Q: The target is a DUF5071 domain-containing protein from Leptospira, possibly just one domain of it: MDQNEIFQNLQNLDWSLPDDIQKNAITNLLKCTDEEIELLILPLTKWHWENASIVLENIDPKCLEKYTEKILLWLQDRNWPGSERILRILKKIDKKCIINSLLYSIDVAKRSNDTIWEESLLDFLEEIEPEPRKN

The starting design is a 73-residue minibinder: GETIADILDELISMLIAKIKERIEGRGSPPDPYGPYDPDDPRALKEDRMLILALIAQAEYFLKTKLEELAAQQ

In silico complex, binder last:
């Protein structure tokens, strides 16, 4: 996608814009390249995040595997727009591709005293581990 | 043609404009998740995510412009 086109489509994800503008932006961003996927992760402001999460949900989970650390930032607050959809997306990604990023992010949350993010990540870890109490 | 200095000037101008727009636009449009409180730790996280988003856009912008410049050789 041309550089001006991708930035314009990202701006047009804004929740406050007319529905047809938002839907057109979503449709266009589904054509993004693998390198452009990073721009869809928590883009701009919270007014853009619900629509960005809709785009990401329609991208092949294998294409998201290299961005798992950045996607996990969306779990910092479970009330953030799109966070429930992001949880669904993360559950579709191969657990082997997430586990290291997840453990790293939990350590960062602990060292930052970010108890809300830490609890959010630990809840997600518990959902994807078959036997969480054996460790 | 466009030089590296021209590319950096364009990037800096773009980033300053985005930051000013965010500062001036706080409370416009209405915040769908409640009023902004700069002392709320959640507001700080949202501001940090904006910075990260701008960094990602800047990296994409530079990569694209440098590839275009290299192709013009």
């Amino acid at each position: 996608m041309d550089q001006n086109e991708i930035f314009q489509n990202l701006q047009n994800l804004d929740w406050s814009l007319p529905d047809d503008i938002q839907k057109n932006a979503i449709t266009n961003l589904l054509k993004c390249t693998d390198e452009e996927i990073e721009l869809l992760i928590l883009p701009l402001t919270k007014w853009h995040w619900e629509n960005a999460s809709i785009v990401l949900e329609n991208i092949d989970p294998k294409c998201l595997e290299k961005y798992t650390e950045k996607i996990l930032l969306w779990l910092q607050d479970r009330n953030w727009p799109g966070s429930e959809r992001i949880l669904r997306i993360l559950k579709k990604i191969d657990k082997k591709c997430i586990i290291n990023s997840l453990l790293y992010s939990i350590d960062v949350a602990k060292r930052s005293n970010d108890t809300i993010w830490e609890e959010s990540l630990l809840d997600f870890l518990e959902e994807i581990e078959p036997e969480p109490r054996k460790n | 043609g466009e030089t590296i200095a021209d590319i950096l000037d364009e990037l800096i101008s773009m980033l300053i404009a985005k930051i000013k727009e965010r500062i001036e636009g706080r409370g416009s449009p209405p915040d769908p998740y409640g009023p902004y409180d700069p002392d709320d730790p959640r507001a700080l996280k949202e501001d940090r995510m904006l910075i990260l988003a701008l960094i990602a856009q800047a990296e994409y912008f530079l990569k694209t412009k440098l590839e275009e410049l290299a192709a013009q050789q």

How does it sit?

A: Every structure and binding effect discussed here is computed, not measured. The binder's second helix makes most of the contacts, with Met49 against target Leu42, Trp49, Leu73 and Trp80, and Lys45 and Glu46 paired with target Asp114 and Lys46. The first helix touches target Phe7, and the connecting loop lies over target Trp47. This design is the baseline until a variant improves on it, and each variant is built on and compared with the current baseline.

Q: What does Y60F do?

A: Binder Tyr60, in the second helix, rests against target Gln3, Ile6, Phe7, Glu36 and Leu39 and hydrogen-bonds to Glu36. Predicted binding is essentially unchanged, so tyrosine stays. Phenylalanine keeps the packing without the bond, suggesting the ring matters more than the hydroxyl.

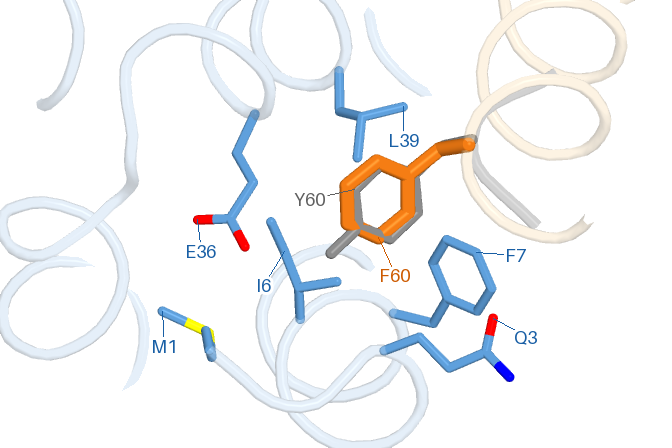
Y60F near target Gln3, Phe7 and Glu36, with the old side chain gray, the new one orange and target residues blue. Dashes in these pictures mark polar contacts in a single prediction; a bond that most other predictions lack is treated as absent in the text.

Q: And R22W+P29T+L50D?

A: Arg22 in the first helix grazes target Thr45 and Trp47, loop Pro29 touches target Ser16, and Leu50 in the second helix meets target Leu44. The calculation disfavors the combination. Trp22 makes little contact, Thr29 meets target Trp47, and Asp50 shifts to target Thr45. Replacing a hydrophobic contact with a charge is a plausible cause, though it is not isolated.

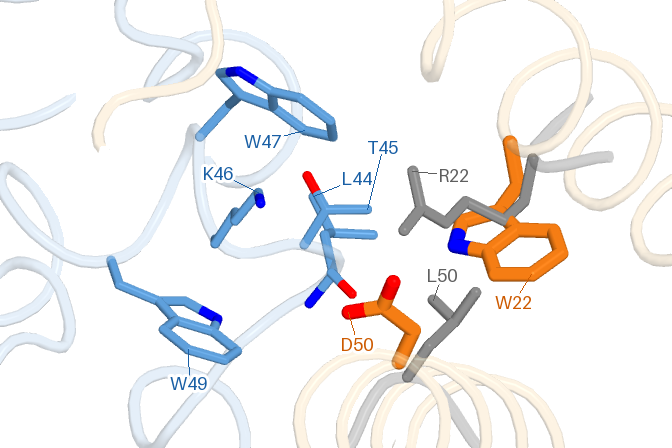
L50D and R22W beside target Leu44, Thr45 and Trp47.

Q: What about R42K?

A: Arg42, in the second helix, only brushes target Asp77. Predicted binding is about the same, and the baseline stands. Lysine keeps both the charge and the marginal contact.

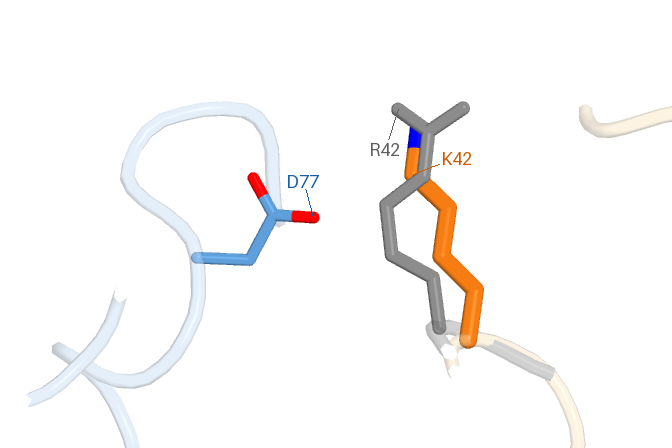
R42K next to target Asp77.

Q: How does D31G fare?

A: Loop Asp31 forms a salt bridge with target Lys46 and touches Trp47. The calculation shows no clear preference, so aspartate stays. The backbone of binder Tyr33 and Gly34 now hydrogen-bonds to target Lys46, perhaps compensating for the lost bridge.

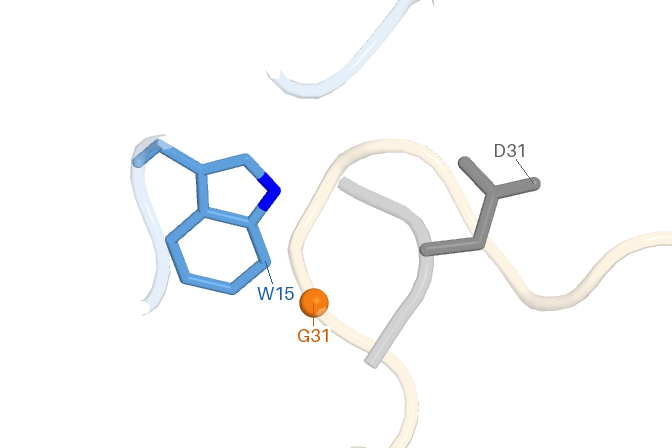
D31G near target Trp15, with the old binder overlaid on the new pose.

Q: What happens with P32R+E46D?

A: Loop Pro32 lies on target Trp47, while Glu46 contacts target Lys46 and Trp80. Together the swaps are predicted to impair binding. Arg32 meets target Asn79 instead, and the shorter Asp46 keeps its salt bridge but loses target Trp80. Neighboring loop contacts also shift, so either swap could be responsible.

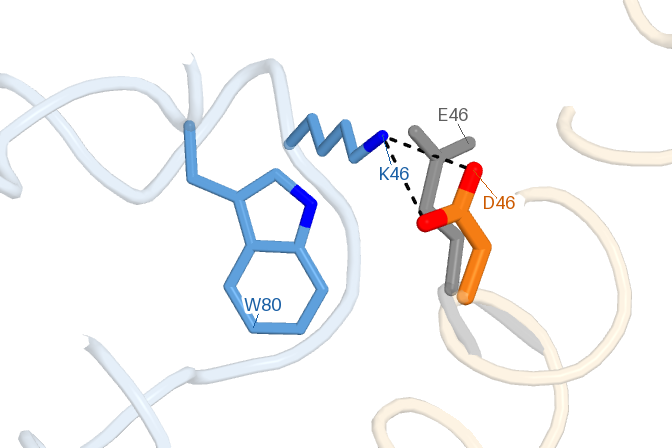
E46D beside target Lys46 and Trp80.

Q: And R42M?

A: Arg42 hardly reaches target Asp77. Predicted binding holds steady, and the swap is not kept. Methionine settles against target Asp77 and Trp80 while binder Pro29 leaves target Ser16, so new contacts need not bring a net gain.

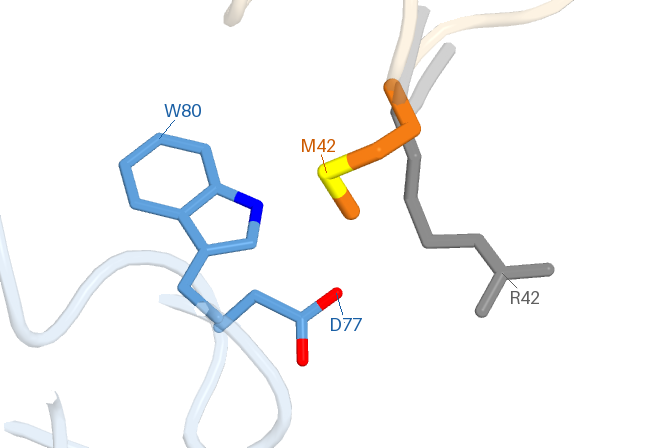
R42M with target Asp77 and Trp80.

Q: What does G25R do?

A: Gly25, in the first helix, has no lasting contact with the target. Predicted binding is stronger, and this variant becomes the baseline. Arg25 forms a salt bridge with target Asp14, hydrogen-bonds to Ser16 and lies against Trp47. Its long chain and charged tip seem well matched to an aromatic ring beside an acid.

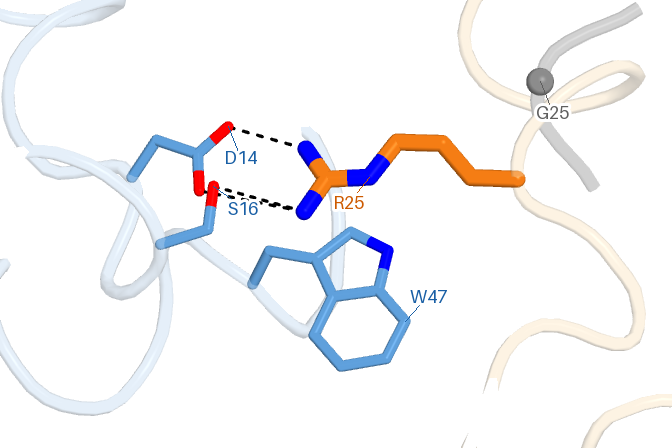
G25R with target Asp14, Ser16 and Trp47.

Q: How about D31N+L50F?

A: In this baseline, Asp31 touches target Trp47 and Leu50 touches target Leu44. The pair is predicted to improve binding, and both swaps carry forward. Asn31 hydrogen-bonds to target Lys46, and Phe50 covers target Leu44 and Thr45. The bond, the broader hydrophobic surface or both may account for the gain.

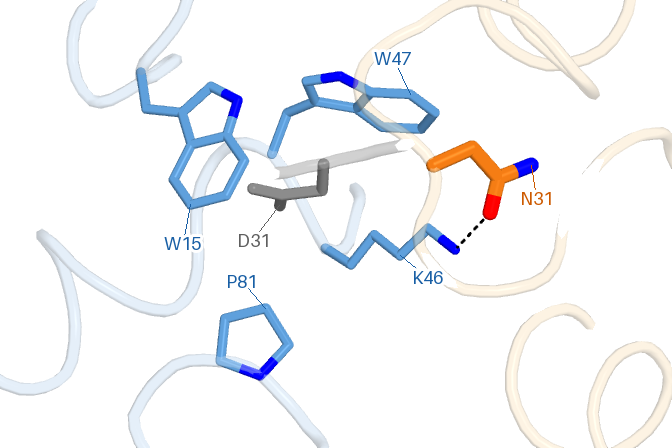
D31N among target Trp15, Lys46, Trp47 and Pro81.

Q: And A53L?

A: Ala53, in the second helix, sits against target Pro43. Predicted binding is far weaker, and the binder can no longer be placed reliably. The likely reason is that a space suited to a methyl group cannot hold leucine.

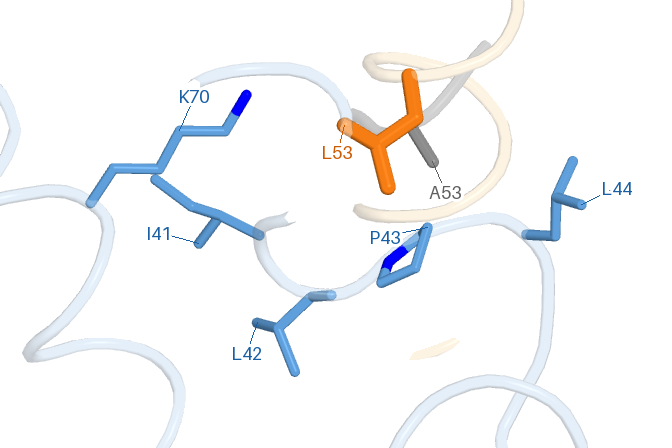
A53L near target Leu42, Pro43 and Leu44.

Q: What about A56V?

A: Ala56, a turn further along, skims target Leu39 and Lys70. Predicted binding is effectively unchanged, so alanine remains. Valine contacts target Glu38 and Leu39, apparently finding room but little benefit.

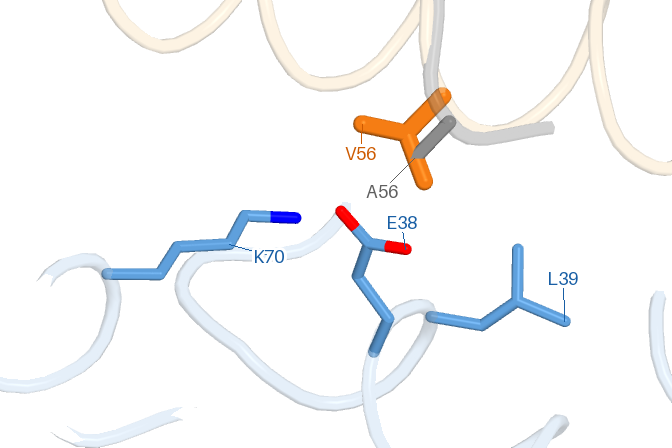
A56V beside target Glu38, Leu39 and Lys70.

Q: What comes of E10D+R25W+L52Y?

A: Glu10 in the first helix and Leu52 in the second graze target Asn4 and Leu73 respectively, while Arg25 engages target Asp14 and Trp47. Predicted binding is reduced. Asp10 has no stable partner, Tyr52 meets target Leu73, and Trp25 lies on target Thr45 and Trp47. Losing arginine's salt bridge may outweigh the added packing, although the other swaps could contribute.

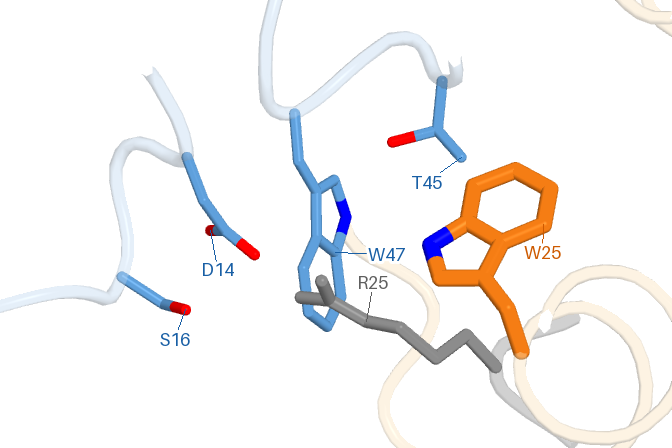
R25W with target Asp14, Ser16, Thr45 and Trp47.

Q: And E21D+F61M+K65G?

A: Glu21 in the first helix hydrogen-bonds to target Gln11. In the second, Phe61 touches target Gln3 and Phe7, with a backbone hydrogen bond to Gln3, which binder Lys65 also contacts. The set is predicted to diminish binding. Met61 keeps the packing, but both hydrogen bonds go, Gly65 loses contact, and binder Met14 leaves target Phe7. Several small losses may add up.

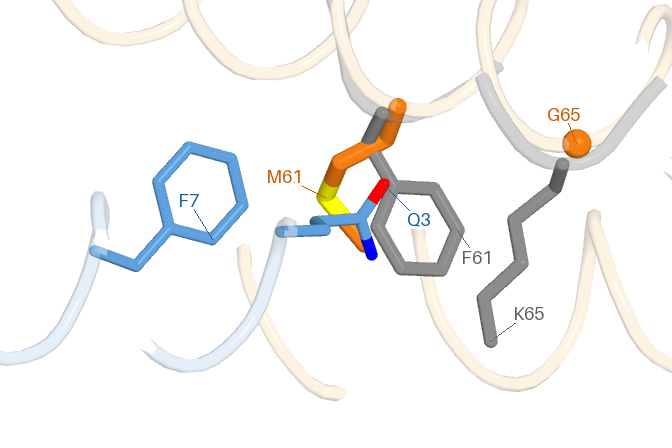
F61M and K65G beside target Gln3 and Phe7.

Q: How does E46R+F50Y fare?

A: Glu46 pairs with target Lys46 and touches Trp80, and Phe50 covers target Leu44 and Thr45. The calculation strongly disfavors this variant and finds no dependable arrangement of the complex. Repulsion between the new arginine and target Lys46 is a reasonable suspect, but the added hydroxyl may also interfere.

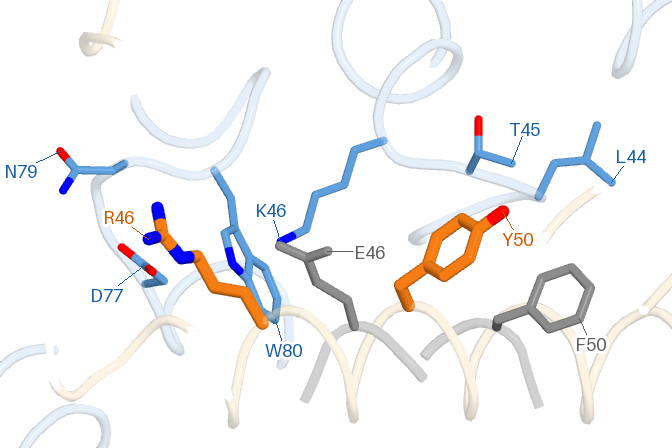
E46R and F50Y near target Leu44, Thr45, Lys46 and Trp80.

Q: What about F50G+F61A?

A: Phe50 lies on target Leu44 and Thr45, and Phe61 on target Gln3 and Phe7. Predicted binding is much weaker. The small replacements scarcely reach the target, and binder Met14, Arg25 and Lys65 lose packing too. Removing both rings probably strips away too much hydrophobic contact, though their shares cannot be separated.

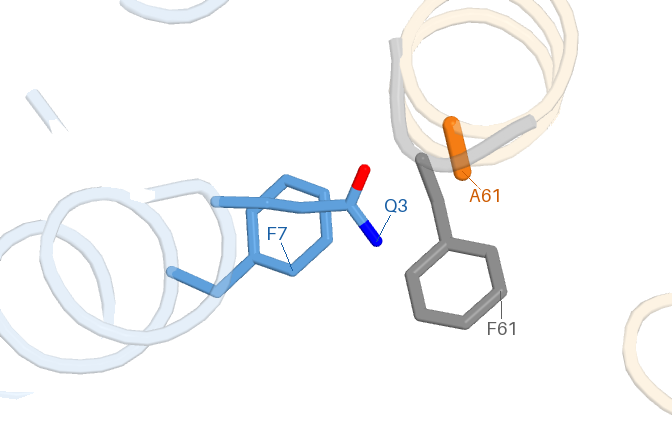
F61A with target Gln3 and Phe7.

Q: And R22Y+Y33F+E59K?

A: Arg22 brushes target Thr45, loop Tyr33 now hydrogen-bonds to target Asp77, and Glu59 in the second helix has no steady partner. The trio is predicted to boost binding and becomes the baseline. Tyr22 rests on target Thr45, Phe33 nestles against target Lys46, Trp47 and Pro81, and binder Pro32 regains target Trp47. Better packing is a plausible reason. Lys59 makes no lasting contact, leaving its role unexplained.

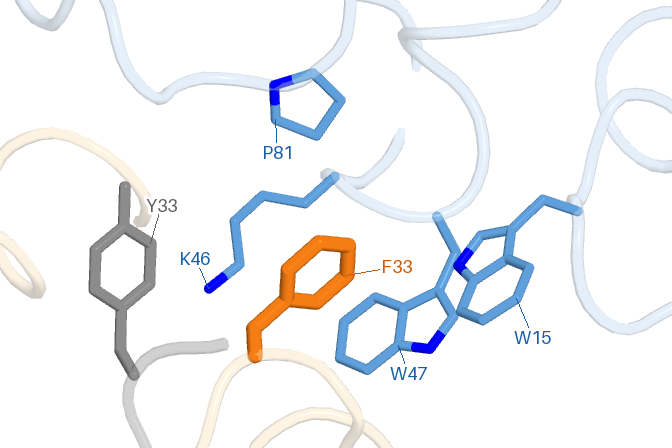
Y33F among target Trp15, Lys46, Trp47 and Pro81, with the old binder overlaid on the new pose.

Q: What does P30D+F33W do?

A: Loop Pro30 has no regular target contact, and Phe33 touches target Lys46, Trp47 and Pro81. Predicted binding is improved, so both swaps are kept. Trp33 retains those partners and adds target Trp15, while Asp30 finds none. The larger ring is the likelier contributor, but no variant tests it alone.

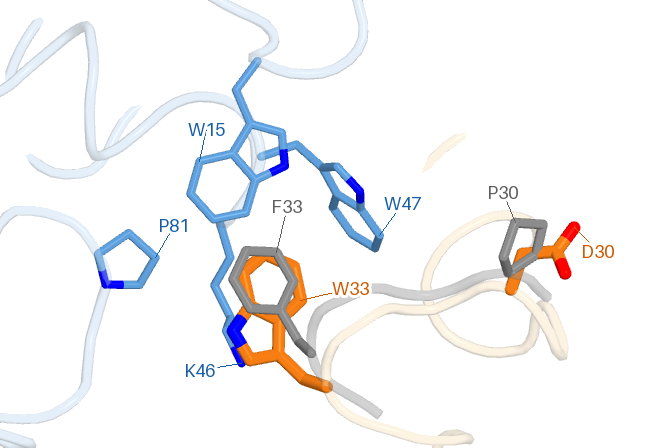
F33W and P30D near target Trp15, Lys46, Trp47 and Pro81.

Q: How does Y60F behave on this baseline?

A: Tyr60 has its original neighbors, including the hydrogen bond to target Glu36. Predicted binding is again about level, and tyrosine stays. Only that bond disappears, which supports the idea that the hydroxyl is dispensable.

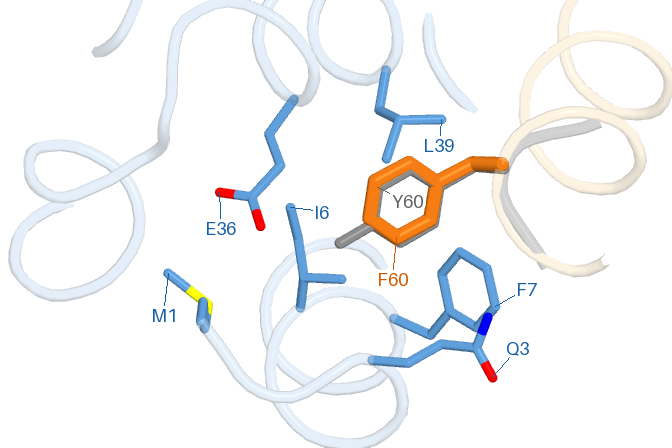
Y60F among target Gln3, Ile6, Phe7, Glu36 and Leu39.

Q: And R25M+A53T?

A: Arg25 engages target Asp14, Ser16 and Trp47, and Ala53 sits on target Pro43. The pair is predicted to impair binding. Met25 touches target Thr45 and Trp47 but lacks arginine's polar bonds, while Thr53 adds packing and a hydrogen bond to the backbone of target Leu44. The lost charge, crowding by threonine or both could explain it.

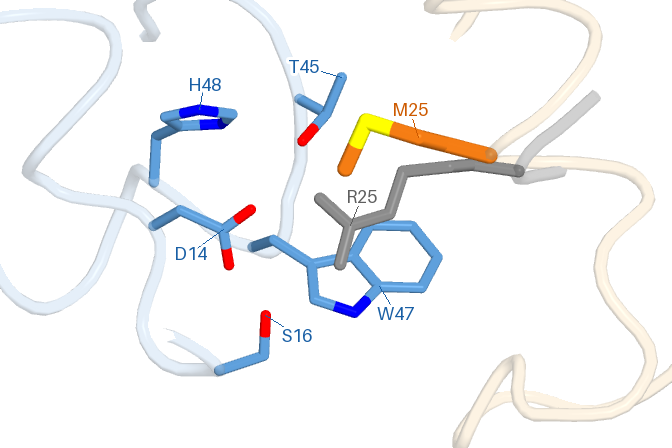
R25M beside target Asp14, Ser16, Thr45 and Trp47.

Q: What about M14L+A56D+Y60A?

A: Met14 in the first helix touches target Phe7, Ala56 skims target Glu38, Leu39 and Lys70, and Tyr60 spans the patch around target Ile6, Phe7 and Leu39. Predicted binding is weaker. Leu14 loses contact, Ala60 keeps only target Leu39, and binder Phe61 leaves target Gln3. Asp56 pairs with target Lys70 but lies near the like-charged Glu38. Lost packing and repulsion may outweigh the new salt bridge.

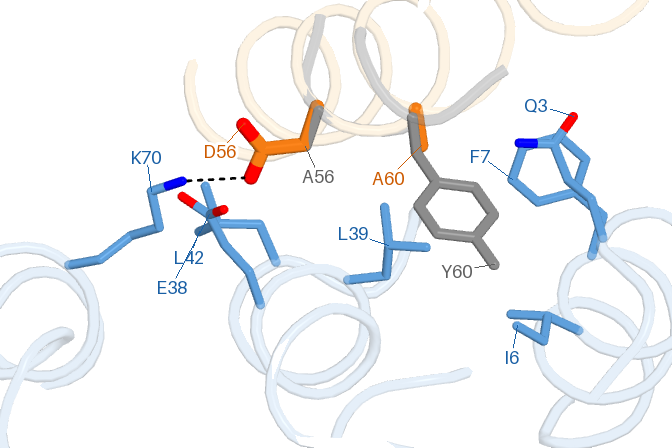
Y60A and A56D near target Phe7, Glu38, Leu39 and Lys70.

Q: Which design is best overall?

A: The one carrying R22Y+G25R+P30D+D31N+Y33W+L50F+E59K. Its predicted binding is far stronger than the starting design's, and its interface is modelled with confidence.

Its sequence is: GETIADILDELISMLIAKIKEYIERRGSPDNPWGPYDPDDPRALKEDRMFILALIAQAKYFLKTKLEELAAQQ

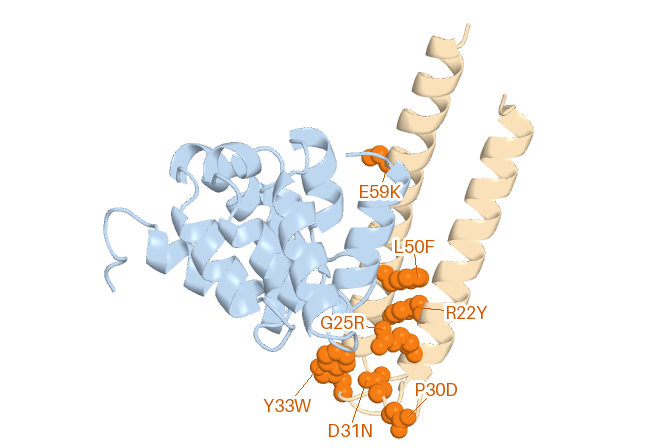
The whole final complex, with the target pale blue, the binder pale orange and side chains that differ from the start as orange spheres.

Q: What does this target want from a binder?

A: The predictions favor arginine at binder position 25, reaching target Asp14, Ser16 and Trp47, and a small residue at 53, against target Pro43. Single swaps support both. Combined swaps point, less certainly, to tryptophan at 33 by target Trp15 and Trp47, glutamate at 46 opposite target Lys46, phenylalanine at 50 on target Leu44, and aromatic rings at 60 and 61 around target Phe7. Tyrosine at 22 may help too. Binder Lys45 and Met49 sit in the interface, but no variant tests them.

The calculations disfavor bulk at binder position 53, along with combinations that remove the charge at 25, reverse it at 46, put aspartate or glycine at 50, or strip the rings from 60 or 61. They are largely indifferent to lysine or methionine at 42, valine at 56 and the hydroxyl at 60.